# Ranking nanobody variants against a DUF5666 protein

The starting design is a 116-residue nanobody with no reliably predicted position on its target, a DUF5666 domain-containing protein from Xanthomonadaceae. Every structure and binding outcome here is computed rather than measured.

Target sequence: MALAVAGCATTAGAPLAAGAQAAVEGTVVSVDTQPWTYDGHAVVEIDTRGHGRMAVHLPARWNLCKAPPVEVEALAVGMPVRAVGTVGAEGEMMVCESETHRLVPVD

Starting nanobody: EVQLVESGGGLVQPGRSLTLSCAASGFTSGPHYMGWYRQAPGKQRELVAAIFHGGTLYADSVKGRFTISRDNAKNSIYLQMNSLRPEDTALYYCAADFFRLRRTYWGQGTQVTVSS

This is the structural model for those sequences.
């Protein structure tokens, strides 16, 4: 077992591989709903614990996603959130493809 | 501009097989995923299968019968549809979704009709 010492400090983690399923926690930095129409994405940027700034993409065609609809109107800058989704190549995540995908506030 | 061109649709008898193809062009950064959706008359468009870097995704109704695959050299995806049933009758759309473009692009659709 070559596990690094577990501590309470959370630094930048290993890069998430594109296509991987991931769960991250962070704080909302921005909510951009334009253009969140038909085929577009809303984008919620979060500062994550361990993975830096991540752009969480939400396709507008919610009925084409397996994930439950995300209540974007309930998200605000500074809010702690948990995101589960498929990771892209450049600090992106998609919430859509799985019924386990979500972007929700945390307590 | 992103272009998606589907082919391979047609009329087939129940129990037979069909292969759909989709060629993608017009982008510098590849899509997050490509996939197949279908829409039957009077119904909402639904996911059939998608392929992304880390794997594939299938609708429950087609698991074990349909297989999505990708040829990166040709920027193409394929849908092998085996054991076709009348309820598979639909207009099948190729889709490509992009993080950087913040949207999904669609082809024109290719009709699959499964009938005696």
């Amino acid at each position: 077992m070559a596990l690094a010492v577990a501590g309470c400090a959370t630094t930048a983690g290993a890069p998430l591989a594109a296509g991987a399923q991931a769960a991250v926690e962070g704080t909302v930095v921005s909510v951009d709903t334009q253009p969140w129409t038909y085929d577009g994405h809303a984008v919620v940027e979060i500062d994550t614990r361990g993975h830096g700034r991540m752009a969480v993409h939400l396709p507008a065609r919610w009925n084409l996603c397996k994930a439950p609809p995300v209540e974007v109107e309930a998200l605000a800058v500074g809010m702690p959130v948990r995101a589960v989704g498929t990771v892209g190549a450049e600090g992106e995540m998609m919430v859509c493809e799985s019924e386990t995908h979500r972007l929700v506030p945390v307590d | 501009e992103v272009q998606l061109v589907e082919s391979g649709g047609g009329l087939v008898q129940p129990g037979r097989s069909l292969t759909l193809s989709c060629a993608a062009s017009g982008f510098t950064s590849g899509p997050h995923y490509m996939g197949w959706y279908r829409q039957a008359p009077g119904k909402q468009r639904e996911l059939v299968a998608a392929i992304f870097h880390g794997g594939t995704l299938y609708a429950d109704s087609v698991k074990g019968r349909f297989t999505i695959s990708r040829d990166n050299a040709k920027n193409s995806i394929y849908l092998q549809m085996n054991s076709l049933r009348p309820e598979d009758t639909a207009l099948y759309y190729c889709a490509a979704d992009f993080f950087r473009l913040r949207r999904t692009y669609w082809g024109q659709g290719t009709q699959v009709t499964v009938s005696s």

Numbering runs sequentially along each chain, not by an antibody scheme. Mutations are always in the binder, and each variant is built from and compared with the reference, the best design so far.

## 1. L57K and R103A

Leu57 in CDR2 and Arg103 in CDR3 have no dependable contacts at the start. Would the L57K/R103A variant be preferred for engaging the target?

Prediction: No, the reference is expected to bind better. Neither design docks convincingly, so contacts cannot explain the difference.

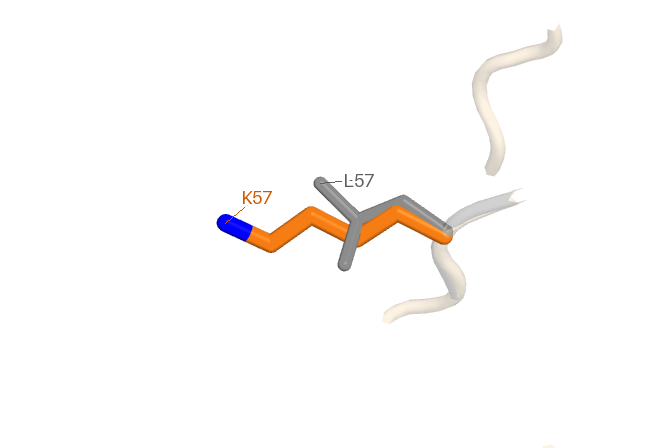
L57K, with the old binder overlaid on the new pose and no target residue nearby; close-ups show old side chains gray, new ones orange and target residues blue. The close-ups each come from a single predicted structure, whose polar contacts are dashed; only those that persist from model to model count as bonds in the text.

## 2. H53F and D97R

His53 in CDR2 and Asp97 in CDR3 also lack assignable partners. How does the H53F/D97R variant bind compared with the reference?

Prediction: More weakly, as modelled. Its placement remains uncertain, leaving no structural explanation.

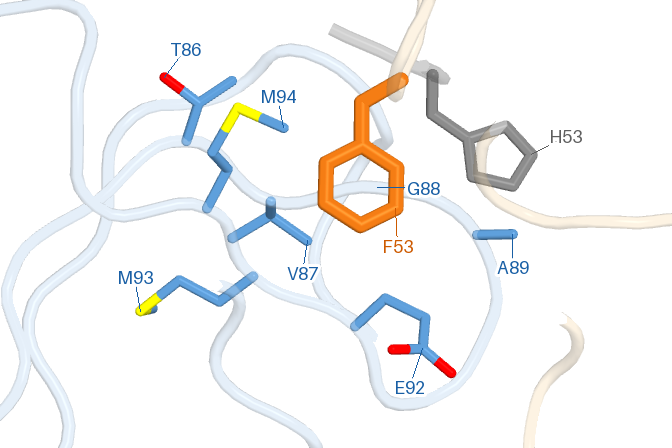
H53F, with the old binder overlaid on the new pose, near target Val87, Met93 and Met94.

## 3. G55N and L57K

Gly55 and Leu57, both in CDR2, have no settled contacts. Would the G55N/L57K variant be a stronger or weaker candidate?

Prediction: Far stronger, it seems, and it becomes the reference. A defined pose appears: Asn55 hydrogen-bonds to the backbone of target Gly19, while Lys57 rests against target Lys66 and Ser98. Polar side chains may suit this polar patch, though neither mutation can be credited alone.

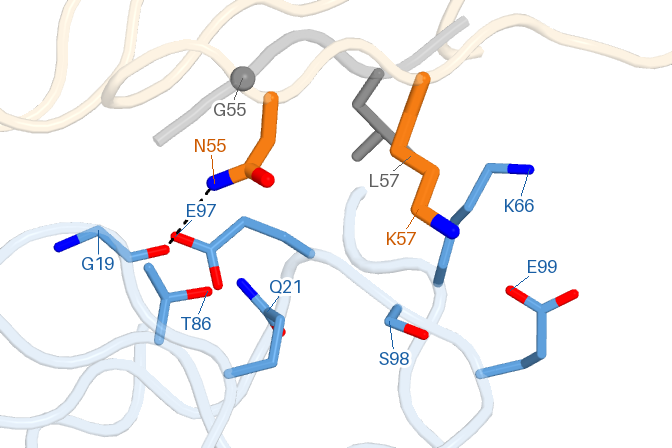
G55N and L57K beside target Gly19, Lys66 and Ser98.

## 4. Y33A

Tyr33 in CDR1 lies against target Glu97. Would the Y33A variant be preferred over the reference?

Prediction: Yes, it is expected to bind better, and Y33A joins G55N and L57K in the reference. Ala33 only grazes target Leu64, but the nanobody shifts. Binder His32 leaves target Thr86 and Glu97 for Cys96, binder Phe52 trades target Glu97 for Leu64, and binder Leu47 reaches target Asn63. Removing the bulky ring may let these neighbors settle more favorably.

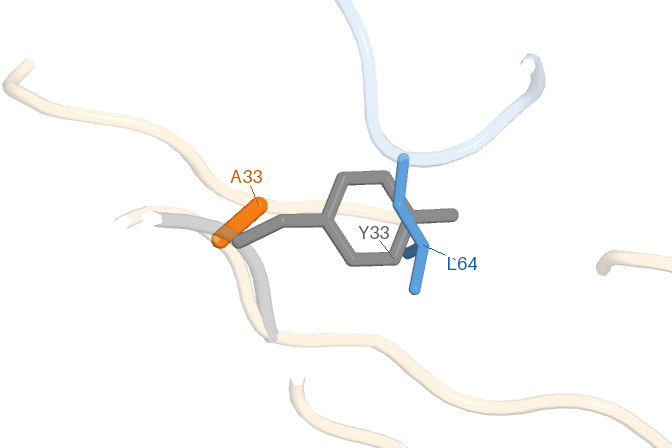
Y33A near target Leu64, with the old binder overlaid on the new pose.

## 5. H32Q and G35L

In CDR1, His32 sits against target Met94 and Cys96, while Gly35 brushes target Leu64. How does the H32Q/G35L variant compare?

Prediction: It is modelled to bind much more weakly, with no reliable pose. Glutamine may fit less well than a flat ring, or leucine may crowd the interface.

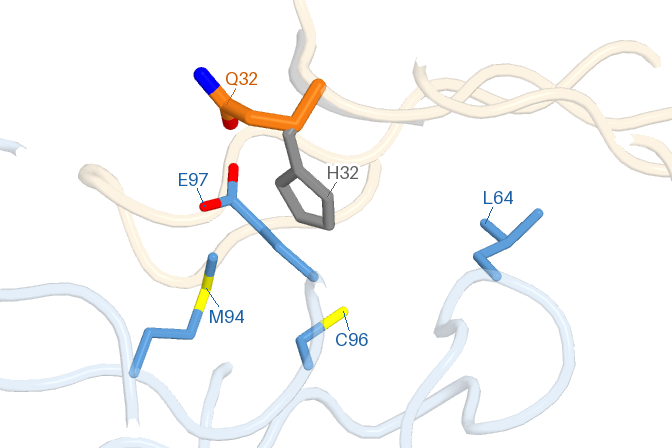
H32Q overlaid on the reference pose, near target Met94 and Cys96.

## 6. H32I and R102S

His32 contacts target Met94 and Cys96. Arg102 in CDR3 forms a backbone hydrogen bond with target His41, leans on target His57 and makes a salt bridge with target Glu92. Would H32I/R102S make a stronger or weaker candidate?

Prediction: Far weaker, it seems, and its placement is uncertain. Serine cannot keep the salt bridge, though either mutation could be responsible.

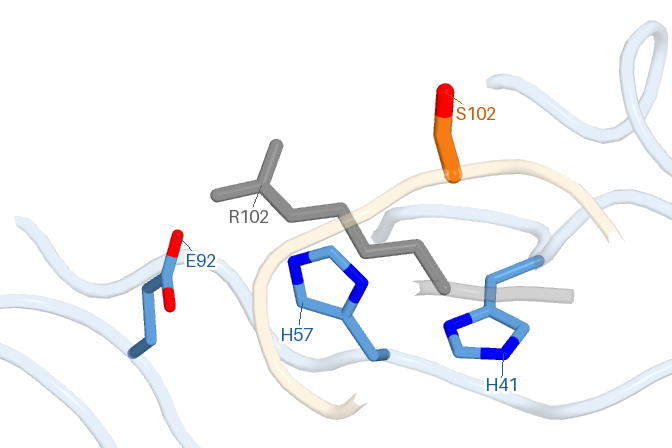
R102S with target His41, His57 and Glu92.

## 7. H32F

Would H32F alone, swapping the ring that meets target Met94 and Cys96, be preferred over the reference?

Prediction: No, the reference is expected to bind far better. Phe32 keeps both contacts and adds target Thr86 and Glu97, so touching more residues is not enough. Histidine's smaller size or polar nitrogens may matter.

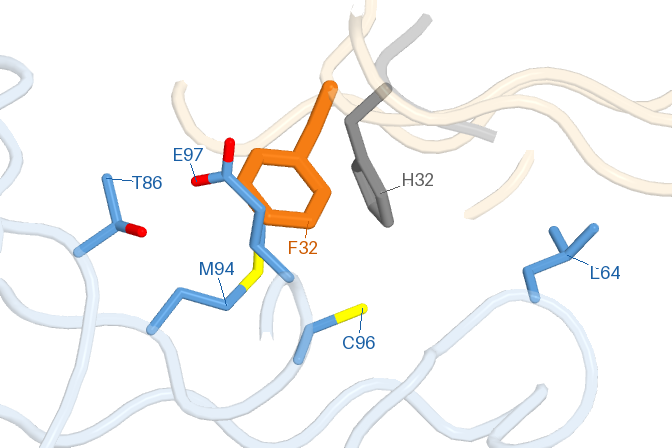
H32F among target Thr86, Met94, Cys96 and Glu97.

## 8. F99G and R103Y

In CDR3, Phe99 covers target Val87, Gly88, Met93 and Met94, and Arg103 hydrogen-bonds to the backbone of target Tyr38. How does the F99G/R103Y variant bind by comparison?

Prediction: Much more weakly, with no dependable computed pose. It gives up a hydrophobic ring and a charged hydrogen-bond donor together, and either loss could count.

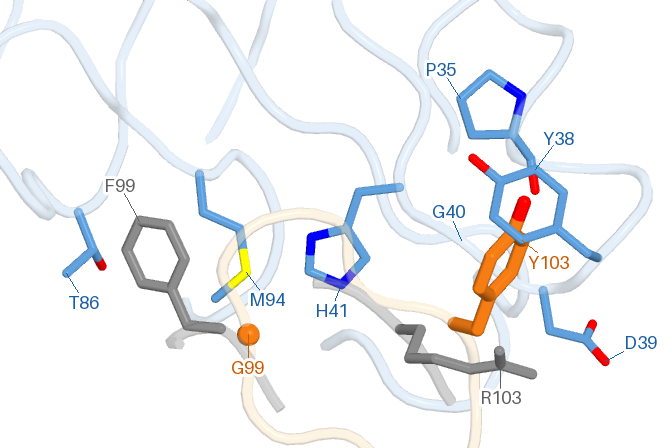
F99G and R103Y overlaid on the reference pose, near target Tyr38, His41 and Met94.

## 9. R103A

Would R103A, trimming the residue that bonds to the backbone of target Tyr38, give a stronger or weaker candidate?

Prediction: Far weaker, it seems. The hydrogen bond disappears, the pose moves, and Ala103 scarcely reaches target Asp39. Arginine's long side chain probably helps hold CDR3 in place.

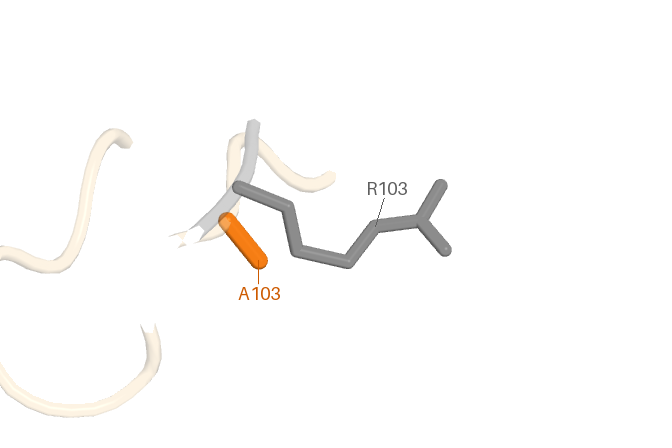
R103A, with the old binder overlaid on the new pose and no target residue close enough to draw.

## 10. R102S and R103L

Binder Arg102 engages target His41, His57 and Glu92, and binder Arg103 engages target Tyr38. Would the R102S/R103L variant be preferred?

Prediction: No, the reference is expected to bind far better. The variant finds no convincing position, plausibly because two positive charges vanish beside the target's acidic Asp39 and Glu92.

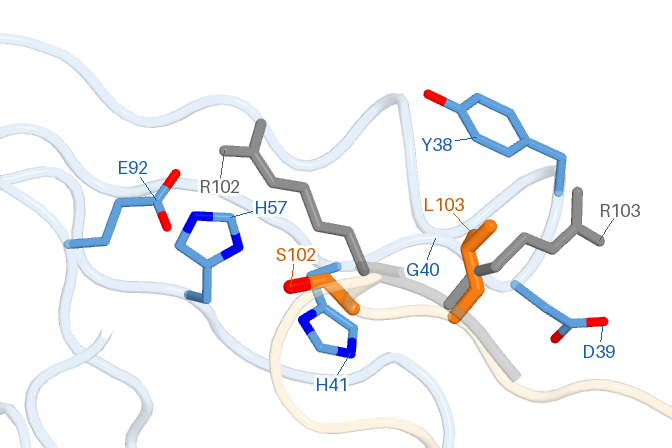
R102S and R103L overlaid on the reference pose, near target Tyr38, Asp39, His57 and Glu92.

## 11. H32M

H32M replaces the ring beside target Met94 and Cys96 with a flexible, sulfur-containing chain. How does this variant compare with the reference?

Prediction: Its computed binding is much weaker, and its pose is unresolved. Hydrophobic character alone apparently cannot replace histidine, even beside nonpolar partners.

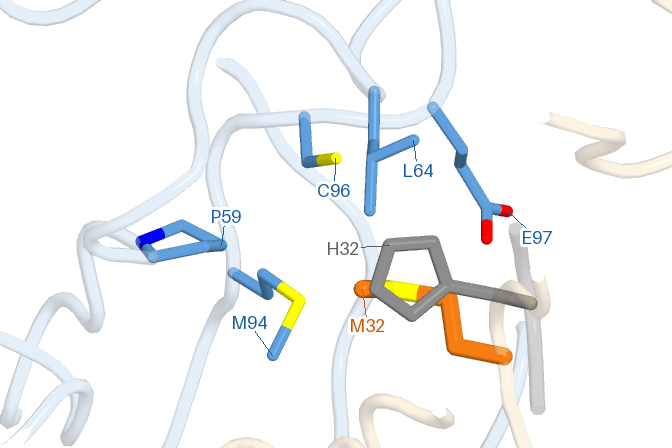
H32M near target Leu64, Met94 and Cys96.

## 12. A95R and R102F

Ala95, at the base of CDR3, lightly touches target Leu64, while Arg102 meets target His41, His57 and Glu92. Would the A95R/R102F variant be stronger or weaker?

Prediction: Far weaker, it seems, with no trustworthy placement. Phenylalanine cannot form the salt bridge, and a large charged residue may sit poorly beside target Leu64, but the effects cannot be separated.

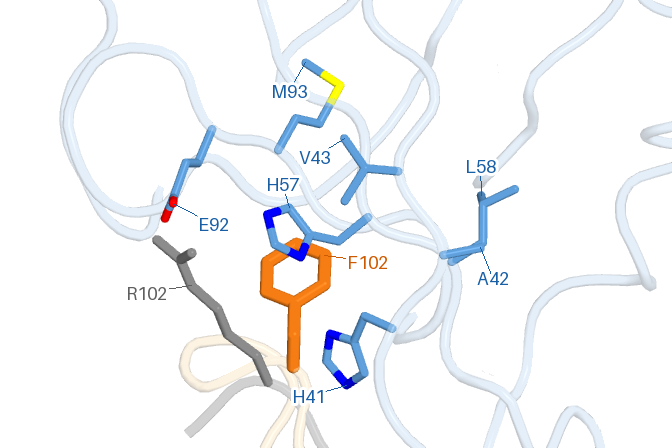
R102F overlaid on the reference pose, near target His41, His57 and Glu92.

## 13. F98D

Phe98 in CDR3 only skims target His41. Would the F98D variant be preferred over the reference?

Prediction: No, the reference is expected to bind far better. Asp98 keeps that faint contact, while binder Lys57 loses its hydrogen bond to the backbone of target Asn63. The local contacts do not explain so large a drop; the ring may help shape CDR3.

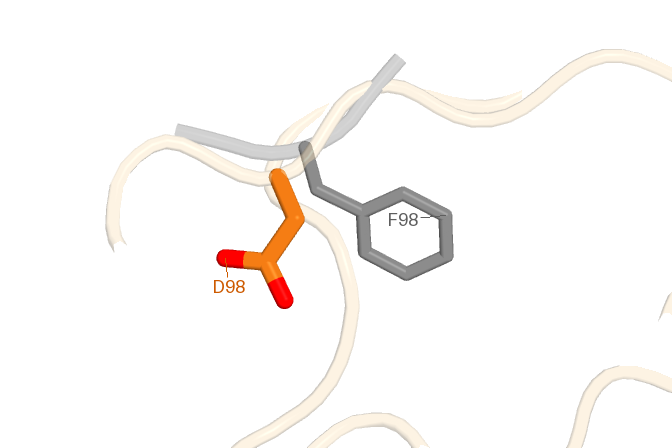
F98D, with no target residue close enough to draw.

## 14. D97I

Binder Asp97 presses against target His41 and hydrogen-bonds to it. How does the D97I variant bind by comparison?

Prediction: Much more weakly, as modelled, and without a settled pose. Isoleucine's side chain cannot hydrogen-bond, suggesting that this histidine needs a polar partner.

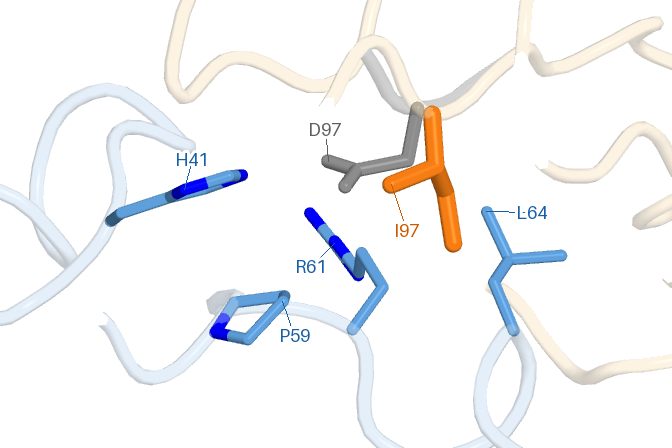
D97I overlaid on the reference pose, near target His41, Pro59 and Arg61.

## 15. H32W

Would H32W, enlarging the ring against target Met94 and Cys96, make a stronger or weaker candidate?

Prediction: Far weaker, it seems. Trp32 retains both partners, but binder Thr104 loses contact with target Arg61. As with phenylalanine, a larger aromatic group may disturb a fit that suits histidine.

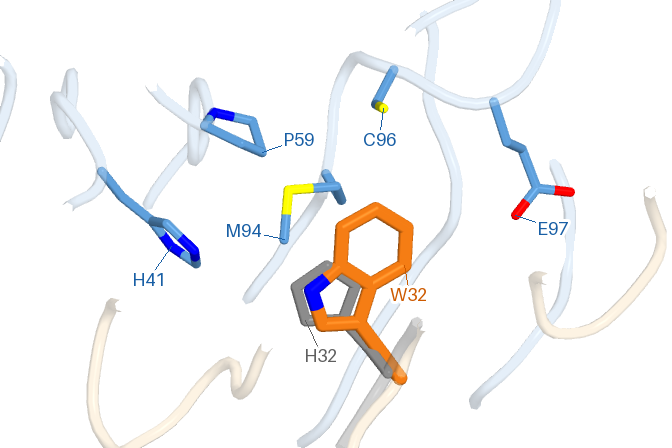
H32W near target Met94 and Cys96, with the old binder overlaid on the new pose.

## 16. G35A

Binder Gly35 makes glancing contact with target Leu64. Would G35A, which adds one methyl group, be preferred?

Prediction: No, the reference is expected to bind far better. The variant cannot be placed reliably, like the earlier one carrying G35L. There may be no room for a side chain here.

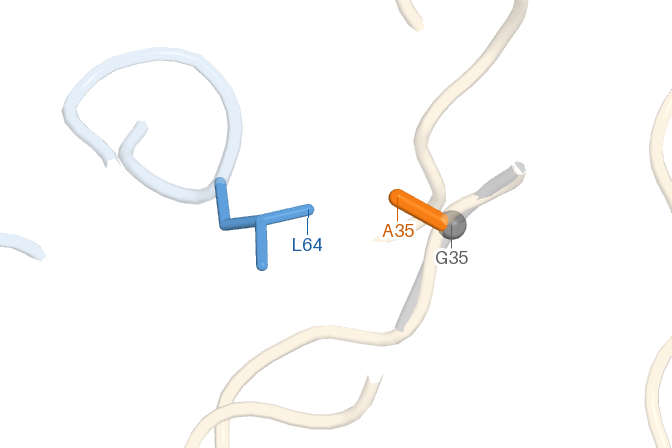
G35A overlaid on the reference pose, beside target Leu64.

## 17. F99S

Binder Phe99 lies across target Val87, Gly88, Met93 and Met94. How does the F99S variant compare with the reference?

Prediction: It is computed to bind much more weakly, with no clear pose. Small, polar serine probably cannot cover this hydrophobic patch, consistent with the variant carrying F99G.

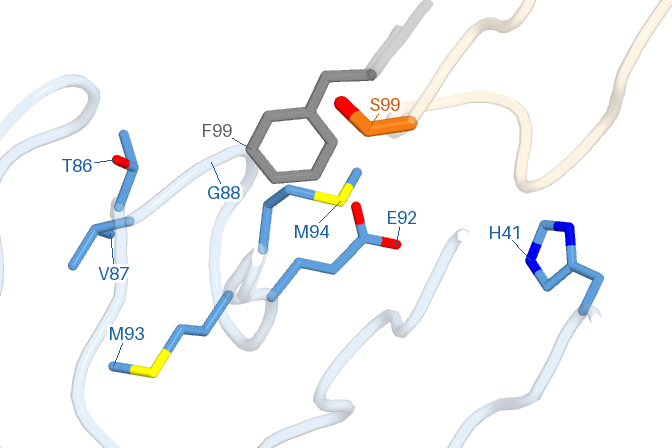
F99S near target Val87, Gly88, Met93 and Met94.

## What the target wants from a binder

The highest-ranked design is variant 4, carrying Y33A, G55N and L57K. It is predicted to bind far better than the start, with moderate confidence in its interface.

Final nanobody: EVQLVESGGGLVQPGRSLTLSCAASGFTSGPHAMGWYRQAPGKQRELVAAIFHGNTKYADSVKGRFTISRDNAKNSIYLQMNSLRPEDTALYYCAADFFRLRRTYWGQGTQVTVSS

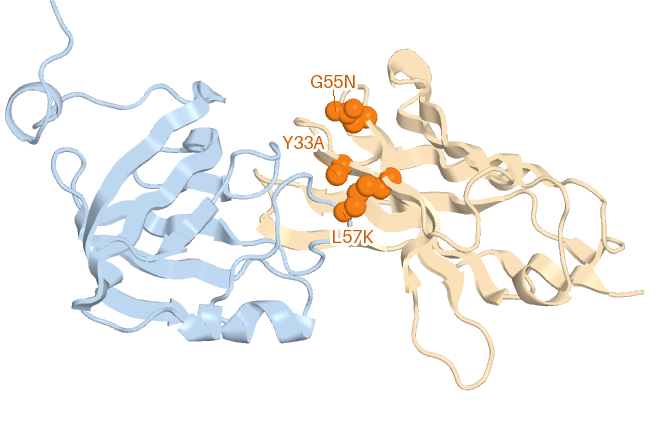
The final complex, with the target pale blue, the binder pale orange and the side chains changed by Y33A, G55N and L57K as orange spheres.

The predictions favor a CDR3 that combines a hydrophobic anchor with polar contacts. Its Phe99 covers the target strands around Val87 and Met94, Asp97 hydrogen-bonds to target His41, and Arg103 reaches the backbone of target Tyr38. Binder Arg102 pairs with target Glu92, although it is never mutated alone. Binder Thr104 and Trp106, both untested, contact target Asp39 and Arg61.

Along the target loop from Asn63 to Lys66, the models favor polar Asn55 and Lys57 together in CDR2. In the final pose, Asn55 rests on target Lys66, and Lys57 hydrogen-bonds to the backbone of target Asn63 and Cys65. Binder Tyr37, Leu47 and Phe52 line the same loop, where the small Ala33 and Gly35 appear to leave room for target Leu64. Against target Met94 and Cys96, binder His32 is preferred to every replacement tried.

The predictions disfavor bulk at binder positions 33 and 35, hydrophobic substitutes for His32 or Asp97, removal of the Arg102 and Arg103 pair or of Arg103 alone, and small polar replacements for Phe98 or Phe99. Even residues that hardly touch the target can matter greatly to modelled binding.